The target is cytochrome c from Bryobacterales, a member of a family of heme proteins known for carrying electrons. Its sequence, which may be one domain of the protein, is: MLKSIRYALLAAAVVAGVSFASEEPSPEHVKVMKDLGAQMGQLRKNVDVEKNALAMAESMKEVGRLWKDRKSDVGMKTCKESRDGALAVAKAAKADDKAGIAAGMKMIGAGCKGCHDVHREKVGENQYKIK

The site lies mainly on helices, with a few loop residues at its edges, and mixes methionines, alanines and glycines with many positively charged side chains.

The binder is a 63-residue miniprotein, at first without a reliable modelled position on the target. It starts as: SDEEEEITFEELPEPVQEAVREEIENPEDYKYFRFDDLYFAEDEDGNLYMYDEDGDQLFGFQA

This is the structural model for those sequences.
């Protein structure tokens, strides 16, 4: 009873306390990042590469809107870079161009890293916030 | 061969090995893959981490 309340308060306090210089990503932001992770997993497994790459491009449009709402030029720019990478993968997959698929995945990763270096803060094991 | 190659932890670049040890408590419970100069760690639940060759995590998502 009281222990359960204490756990909930500690969890909330940890989340709230870590948000001073950063903030919780919205559930919408978390979901789209998980979708991107799943889609990237399909790309590396060579499963429906064109379809999954196009889905990634659509997910990147949503991420771009999220950063536009936060007025982050870096977030919007790096998201566009990743989206261009995803579109390059889709084009390469359509052309059966395996070298192009690899190059496109590197472009996706470069954009993701650029945004994450600026905006993502690790606050615990597998826990991240927006900074 | 195909676009990805399953590799061992020891075949990861040293900076990636360090990043994995920092992020993952039980590296032996993960499978590792190389795709060009990108490196992946997949856990038992299918969660995926992606690193560049310098050990910077480009993707990471929670189940």
């Amino acid at each position: 009873m009281l222990k359960s309340i204490r756990y909930a308060l500690l969890a909330a306090a940890v989340v709230a306390g870590v948000s001073f210089a950063s903030e919780e990503p919205s559930p919408e932001h978390v979901k789209v990042m998980k979708d991107l992770g799943a889609q990237m997993g399909q790309l590396r497994k060579n499963v429906d590469v064109e379809k999954n790459a196009l889905a990634m491009a659509e997910s990147m449009k949503e991420v771009g809107r999220l950063w536009k709402d936060r007025k982050s030029d870096v977030g919007m720019k790096t998201c566009k870079e990743s989206r261009d990478g995803a579109l390059a993968v889709a084009k390469a997959a359509k052309a059966d161009d395996k070298a192009g698929i690899a190059a496109g995945m590197k472009m996706i990763g470069a954009g993701c890293k650029g945004c994450h270096d600026v905006h993502r803060e690790k606050v615990g094991e597998n826990q991240y916030k927006i900074k | 061969s195909d676009e990805e190659e399953e590799i061992t932890f020891e075949e990861l670049p040293e900076p990636v090995q360090e990043a994995v040890r920092e992020e993952i408590e039980n590296p032996e419970d993960y499978k590792y893959f190389r795709f060009d100069d990108l490196y992946f760690a997949e856990d038992e639940d299918g969660n995926l981490y992606m690193y560049d060759e310098d050990g910077d995590q480009l993707f990471g998502f929670q189940a």

Nothing here is measured in a lab: every structure is computed, and every effect is judged from a predicted interface. Each mutant is compared with the parent sequence, meaning the best design so far.

What happens with L38I, D43N and Q62K?

The result is a predicted gain, and this mutant becomes the parent sequence. The binder now has a defined placement, with Ile38, on its third strand, against the target's Ala102, Met105 and Lys106. Lys62, in a binder loop, forms a salt bridge with target Glu125 and touches Asn126, though it lies near the like-charged Lys122. Binder Asn43 makes no lasting contact. No single mutation can be credited.

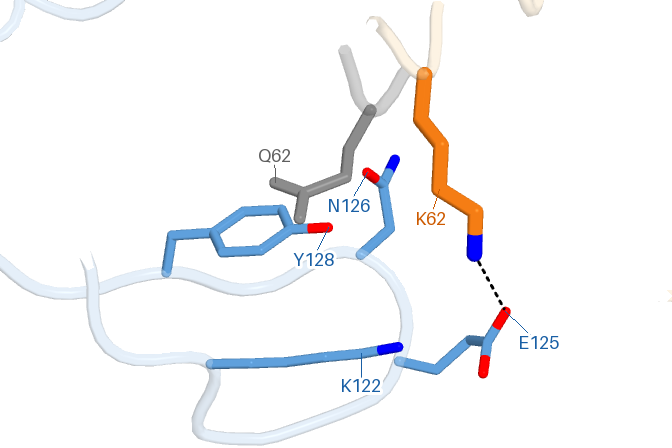
Q62K near target Lys122, Glu125 and Asn126, with the starting binder overlaid on the new pose; in close-ups the old side chain is gray, the new one orange and target residues blue. Throughout, dashed lines are the polar contacts of just the one model drawn; the discussion ignores those that don't recur across predictions.

How do E42W, L48Y and F61D fare?

They bring a large predicted loss, and the binder can no longer be placed reliably. In the parent sequence, Glu42 pairs with the target's Arg44 and Lys45, Leu48 rests on its Met40, and Phe61 covers its Lys34 and Gly37. Tryptophan cannot make those salt bridges, and aspartate offers little nonpolar surface, so either could contribute.

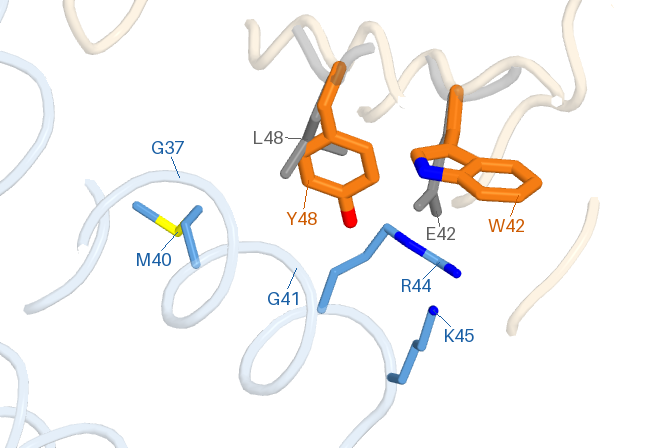
L48Y and E42W, overlaid on the parent pose, near target Met40, Arg44 and Lys45.

What about S1M, L58R and F61A?

A large loss is predicted, with no dependable placement. Binder Ser1 only grazes target Lys98, but Leu58, on the fifth strand, lies against the target's Lys106 and Gly109. Arginine there would bring positive charge toward a lysine, while alanine at binder position 61 removes the ring covering target Gly37.

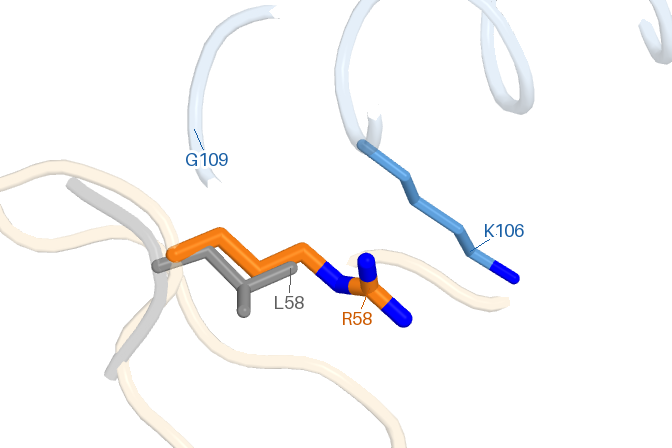
L58R, overlaid on the parent pose, near target Lys106 and Gly109.

What follows from E4P, Q57P, L58A and K62P?

The predicted loss is large, and the binding arrangement becomes uncertain. The mutations remove the salt bridges from binder Glu4 to target Arg44 and from binder Lys62 to target Glu125, and shorten Leu58. Binder Gln57 has little contact to lose, but three new prolines may also strain the backbone.

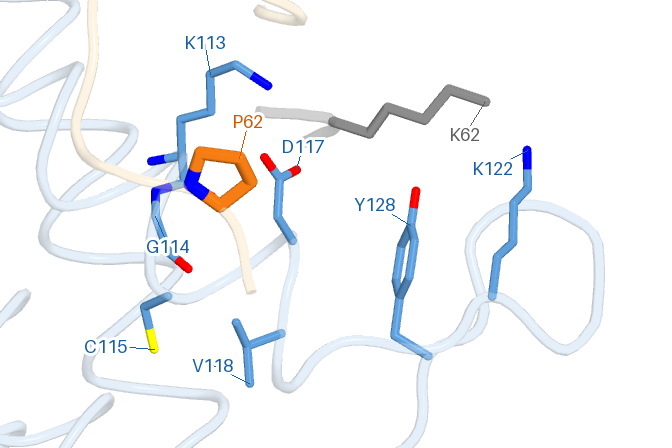
K62P, overlaid on the parent pose, near target Lys113, Lys122 and Tyr128.

How does the binder respond to E4M, D36H, F40L and F61K?

It suffers a large predicted loss and has no settled position. Binder Glu4 and Phe40 both meet target Arg44 in the parent sequence, and Asp36 touches target Ala102. The mutant gives up an acid and a ring that suit arginine, and swaps Phe61 for a lysine that may be repelled by target Lys34.

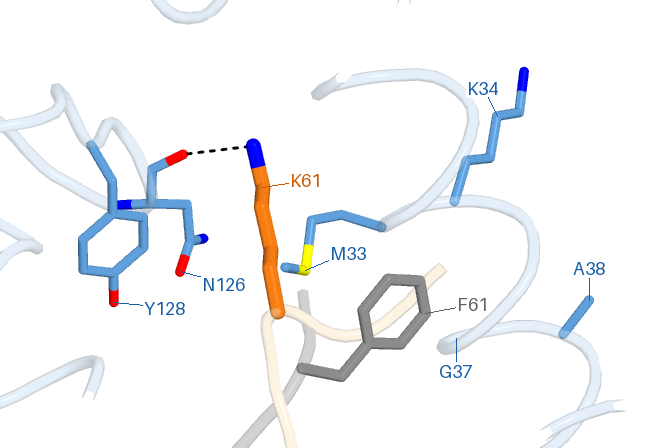
F61K near target Lys34, Gly37 and Ala38.

What do F35L, M50F and K62P do?

Together they cause a large predicted loss, leaving no trustworthy pose. Binder Phe35, on the second strand, sits against the target's Ile101, Ala102 and Met105, while Met50, on the fourth, touches the target's Met40 and Met105. Reshaping both may spoil this nonpolar fit, and Pro62 cannot keep the salt bridge to target Glu125.

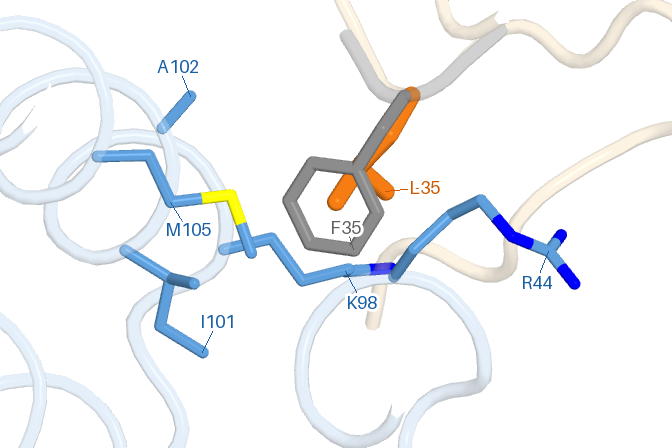
F35L, overlaid on the parent pose, near target Ile101, Ala102 and Met105.

Where do I38V, F40E, E42Q and K62T lead?

They lead to a large predicted loss and an unresolved placement. Valine shortens the binder side chain lying on target Met105, glutamate replaces the ring against target Arg44, and Gln42 and Thr62 lack the charges behind the parent's salt bridges. Their separate effects are unknown.

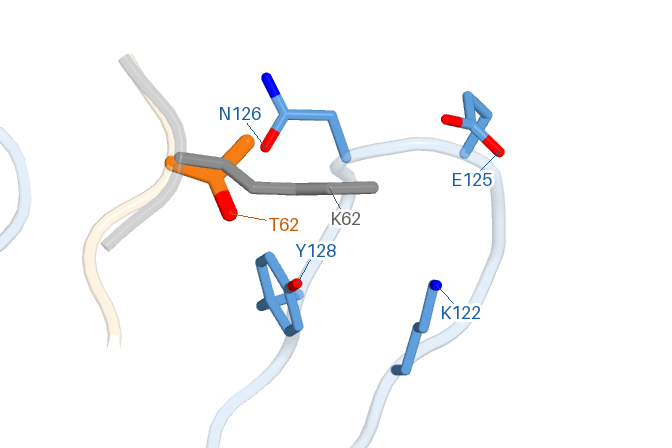
K62T, overlaid on the parent pose, near target Lys122, Glu125 and Asn126.

What is the effect of L58A?

This mutation gives a predicted loss, and the pose becomes unreliable. Binder Leu58 reaches the target's Lys106 and Gly109. Glycine has no side chain to meet a partner halfway, so alanine is probably too short to cover that part of the helix.

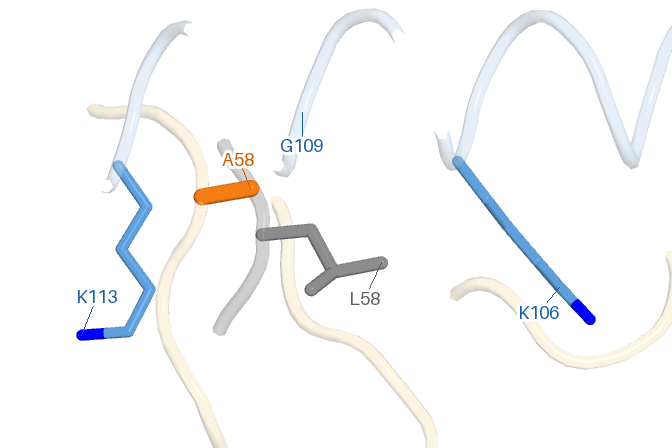
L58A near target Lys106, Gly109 and Lys113.

How about E4K, L48F, Q57T and F61R?

The mutant shows a large predicted loss and cannot be positioned with confidence. Binder positions 4 and 61 turn positive where the parent meets the target's Arg44 and Lys34, which may cause repulsion. A ring also replaces binder Leu48 against target Met40, while Gln57 has only a marginal contact with target Lys113 to lose.

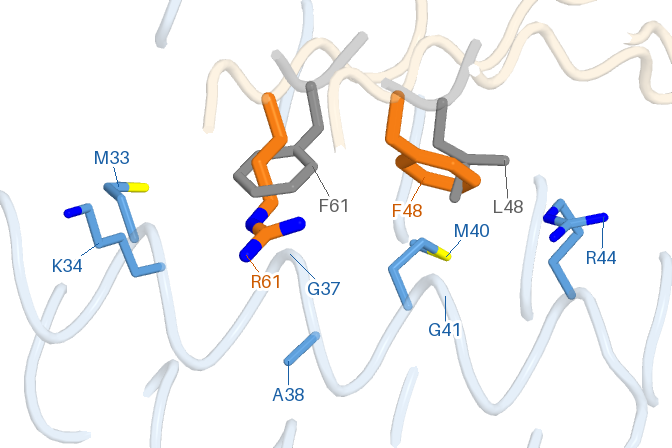
L48F and F61R near target Lys34, Gly37 and Met40.

What comes of K31S, F35W, D36G and A63Q?

A gain is predicted, and all four mutations carry forward. Binder Trp35 keeps phenylalanine's contacts with the target's Ile101, Ala102 and Met105, reaches its Asn46, and hydrogen bonds to the backbone of its Arg44. Tryptophan's larger ring and NH group make this a plausible, though untested, source of the gain. The binder's Ser31, Gly36 and Gln63 make little or no contact. Elsewhere, binder Ile38 leaves target Ala102, and binder Met50 leaves target Met40.

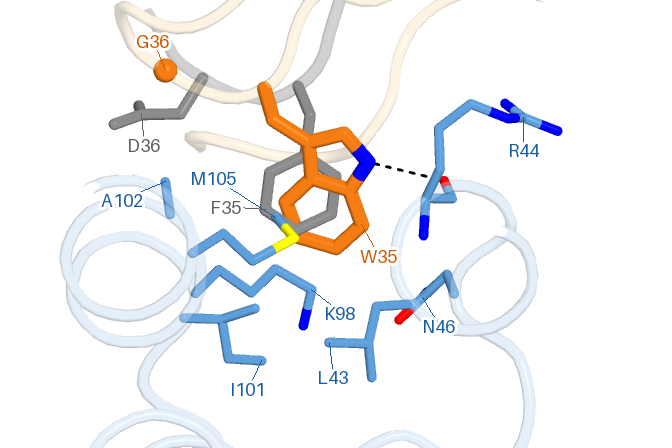
F35W and D36G near target Arg44, Asn46, Ala102 and Met105.

What happens with E25Y, D37N and E42V?

The outcome is a large predicted loss, without a clear pose. Replacing binder Glu25 removes a like charge near target Glu125, but the other mutations remove salt bridges, from binder Asp37 to target Lys106 and from binder Glu42 to target Arg44 and Lys45. Those pairings may matter more than the relieved repulsion.

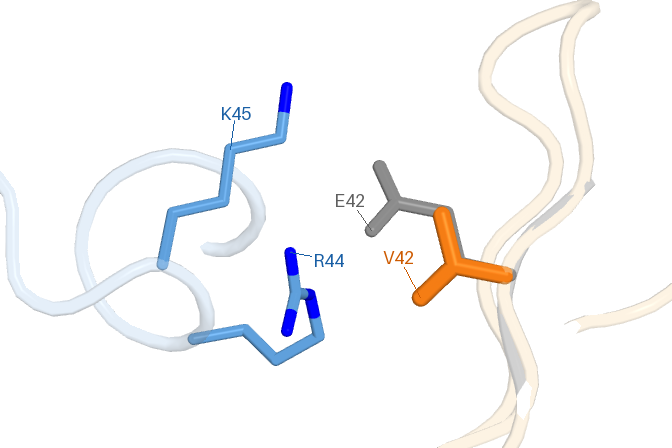
E42V, overlaid on the parent pose, near target Arg44 and Lys45.

How does M50F fare?

It produces a large predicted loss, and the binder's placement dissolves into uncertainty. Binder Met50 lies against target Met105. Both side chains are nonpolar, so shape is the likely issue: methionine can bend into a space that a rigid ring may not fit.

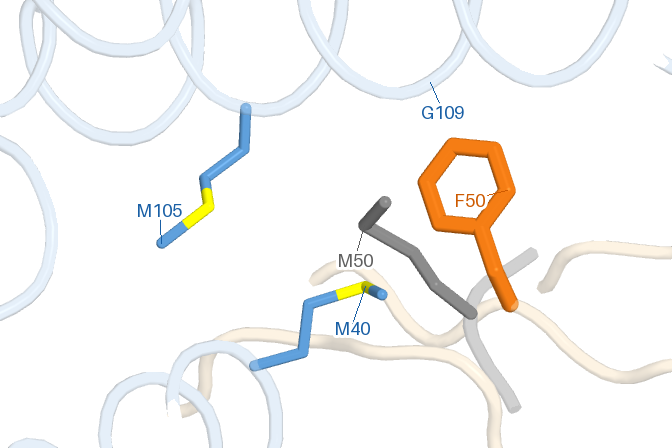
M50F near target Met40, Met105 and Gly109.

What about E4G, F33H and L58M?

They yield a predicted gain and become part of the parent sequence. Binder His33, on the second strand, stays against target Arg44 as phenylalanine did and adds a hydrogen bond to it. Binder Met58 extends its contact from target Gly109 to Lys106 and Ala110. Gly4 gives up the salt bridge to target Arg44, so that pairing is dispensable here.

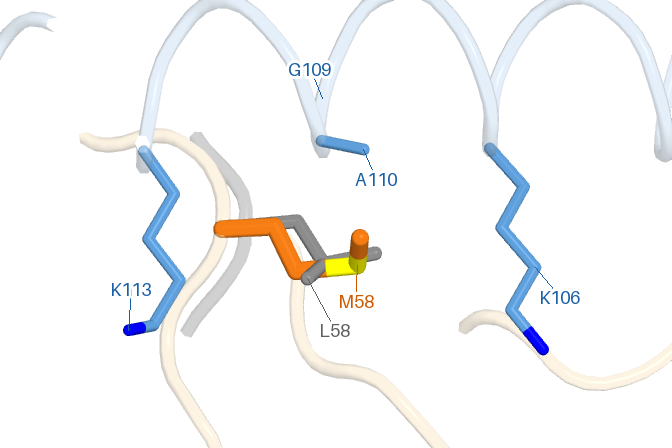
L58M near target Lys106, Gly109 and Ala110.

What follows from I38A, E42A and M50E?

A large predicted loss follows, with no credible placement. The alanines trim binder Ile38 away from the target's Met105 and Lys106 and remove Glu42's salt bridges. Binder Met50 only brushes the target in this parent, but glutamate would put a charge beside two target methionines, probably a poor setting for it.

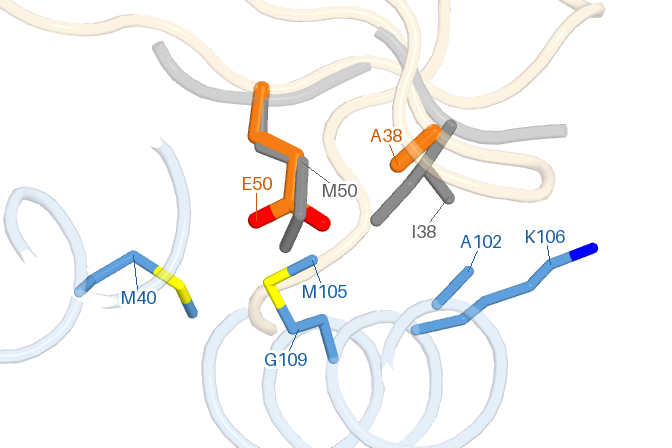
M50E and I38A, overlaid on the parent pose, near target Met40, Met105 and Lys106.

What is the effect of M58L?

Restoring leucine gives a predicted gain and is kept. Binder Leu58 touches only target Gly109, giving up Lys106 and Ala110, yet binder Met50 now packs against the target's Met40 and Met105. Leucine may let the neighboring strand sit better. The earlier gain that included L58M therefore probably came from its companion mutations.

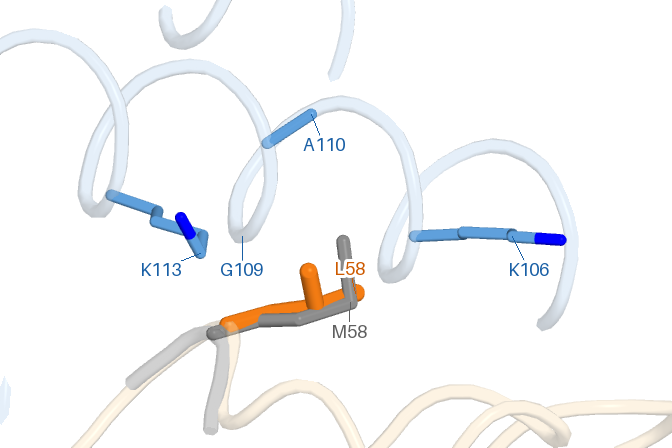
M58L near target Lys106, Gly109 and Ala110.

How does the binder respond to E3R?

The predicted loss is large. Glutamate and arginine at this binder loop position both touch target Lys98, so the likely problem is placing positive charge beside a lysine. The interface also shifts: binder Leu48 gains contact with target Arg44, while binder Met50 loses target Met105.

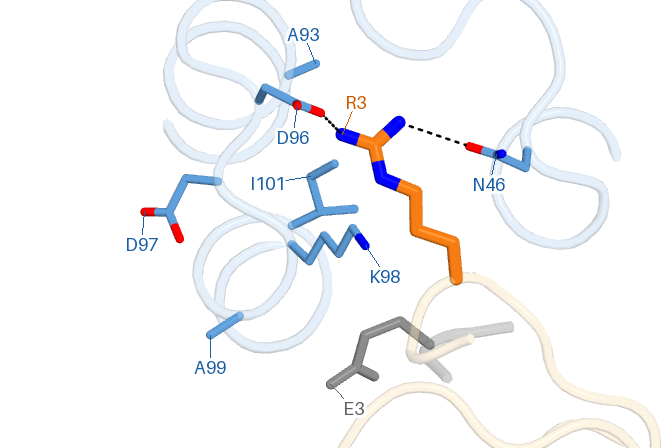
E3R near target Asp97, Lys98 and Ala99.

What do I38L, M50F, F59Y and F61L do?

These mutations amount to a large predicted loss, and no firm pose remains. M50F, already harmful alone, may be enough to explain it. The others alter the binder's packing too: Ile38 on the target's Met105 and Lys106, Phe59 on its Gly37, Met40 and Cys112, and Phe61 on its Lys34 and Gly37.

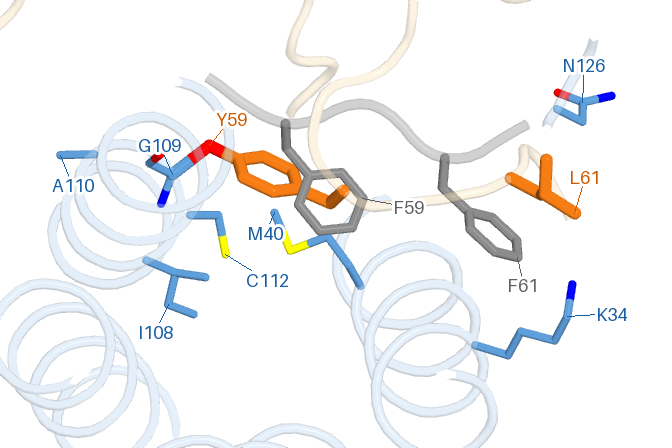
F59Y and F61L near target Lys34, Met40 and Cys112.

Where do Q57H, F59L and F61H lead?

This mutant registers a large predicted loss. Binder Leu59 keeps target Met40 but loses Gly37 and Cys112, and His61 only skims the target's Lys34 and Gly37. Binder Asp56 and Leu58 pick up target Lys113 as His57 loses it, while binder Met50 leaves target Met105. Phenylalanine's broad face seems better suited to the flat surface around target Gly37.

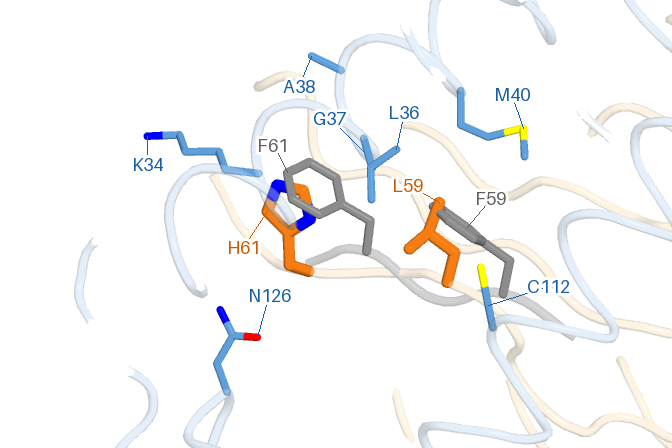
F59L and F61H near target Lys34, Gly37, Met40 and Cys112.

What comes of W35Y, G36F, E42N and Q63Y?

A large loss is predicted. Binder Tyr35 keeps the hydrogen bond to target Arg44's backbone but no longer reaches Asn46, Ile101 or Ala102. Binder Asn42 touches target Arg44 without either salt bridge, and Tyr63 remains peripheral. Binder Phe36 gains contacts with the target's Lys98, Ala99 and Ala102, which apparently do not compensate.

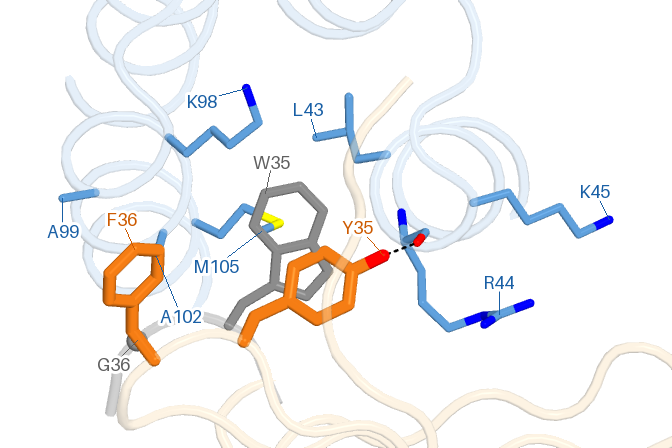
W35Y and G36F near target Arg44, Lys98, Ala102 and Met105.

The best design overall is the M58L mutant, with a confidently modelled interface and a large predicted gain over the start. It carries E4G, K31S, F33H, F35W, D36G, L38I, D43N, Q62K and A63Q: SDEGEEITFEELPEPVQEAVREEIENPEDYSYHRWGDIYFAENEDGNLYMYDEDGDQLFGFKQ

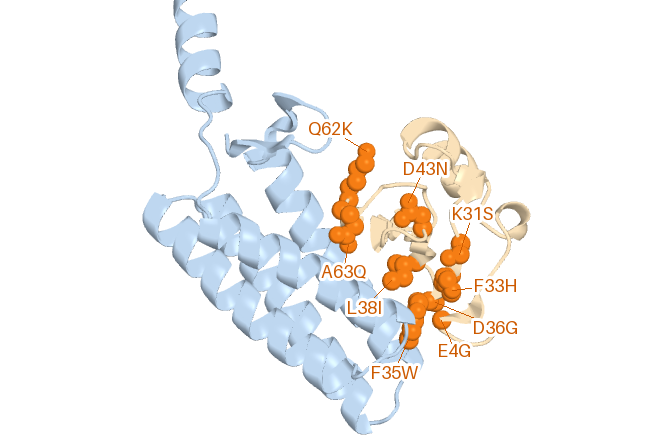
The final complex, with the target pale blue, the binder pale orange and side chains that differ from the start as orange spheres.

The predictions favor nonpolar strand residues covering the target's Met40, Met105 and helix glycines. On the binder, that means flexible Met50 against both methionines, Ile38 on Met105, Leu48 on Met40, Leu58 over Gly109, and Phe59 and Phe61 over Gly37. Target Arg44 is best served by rings, with binder Phe40 packing against it and His33 and Trp35 adding hydrogen bonds.

Around this core, the predictions favor acids facing the target's positive charges: binder Glu42 by Arg44 and Lys45, Asp37 by Lys106, and Glu3 by Lys98. Binder Lys62 ends up touching target Asn126 without its earlier salt bridge.

The clearest things to avoid, each tested alone, are phenylalanine at binder position 50, arginine at 3, and alanine or methionine in place of Leu58. Replacing binder Glu42 or Phe61 always accompanies a predicted loss, but only alongside other mutations, so the case for keeping them is less direct.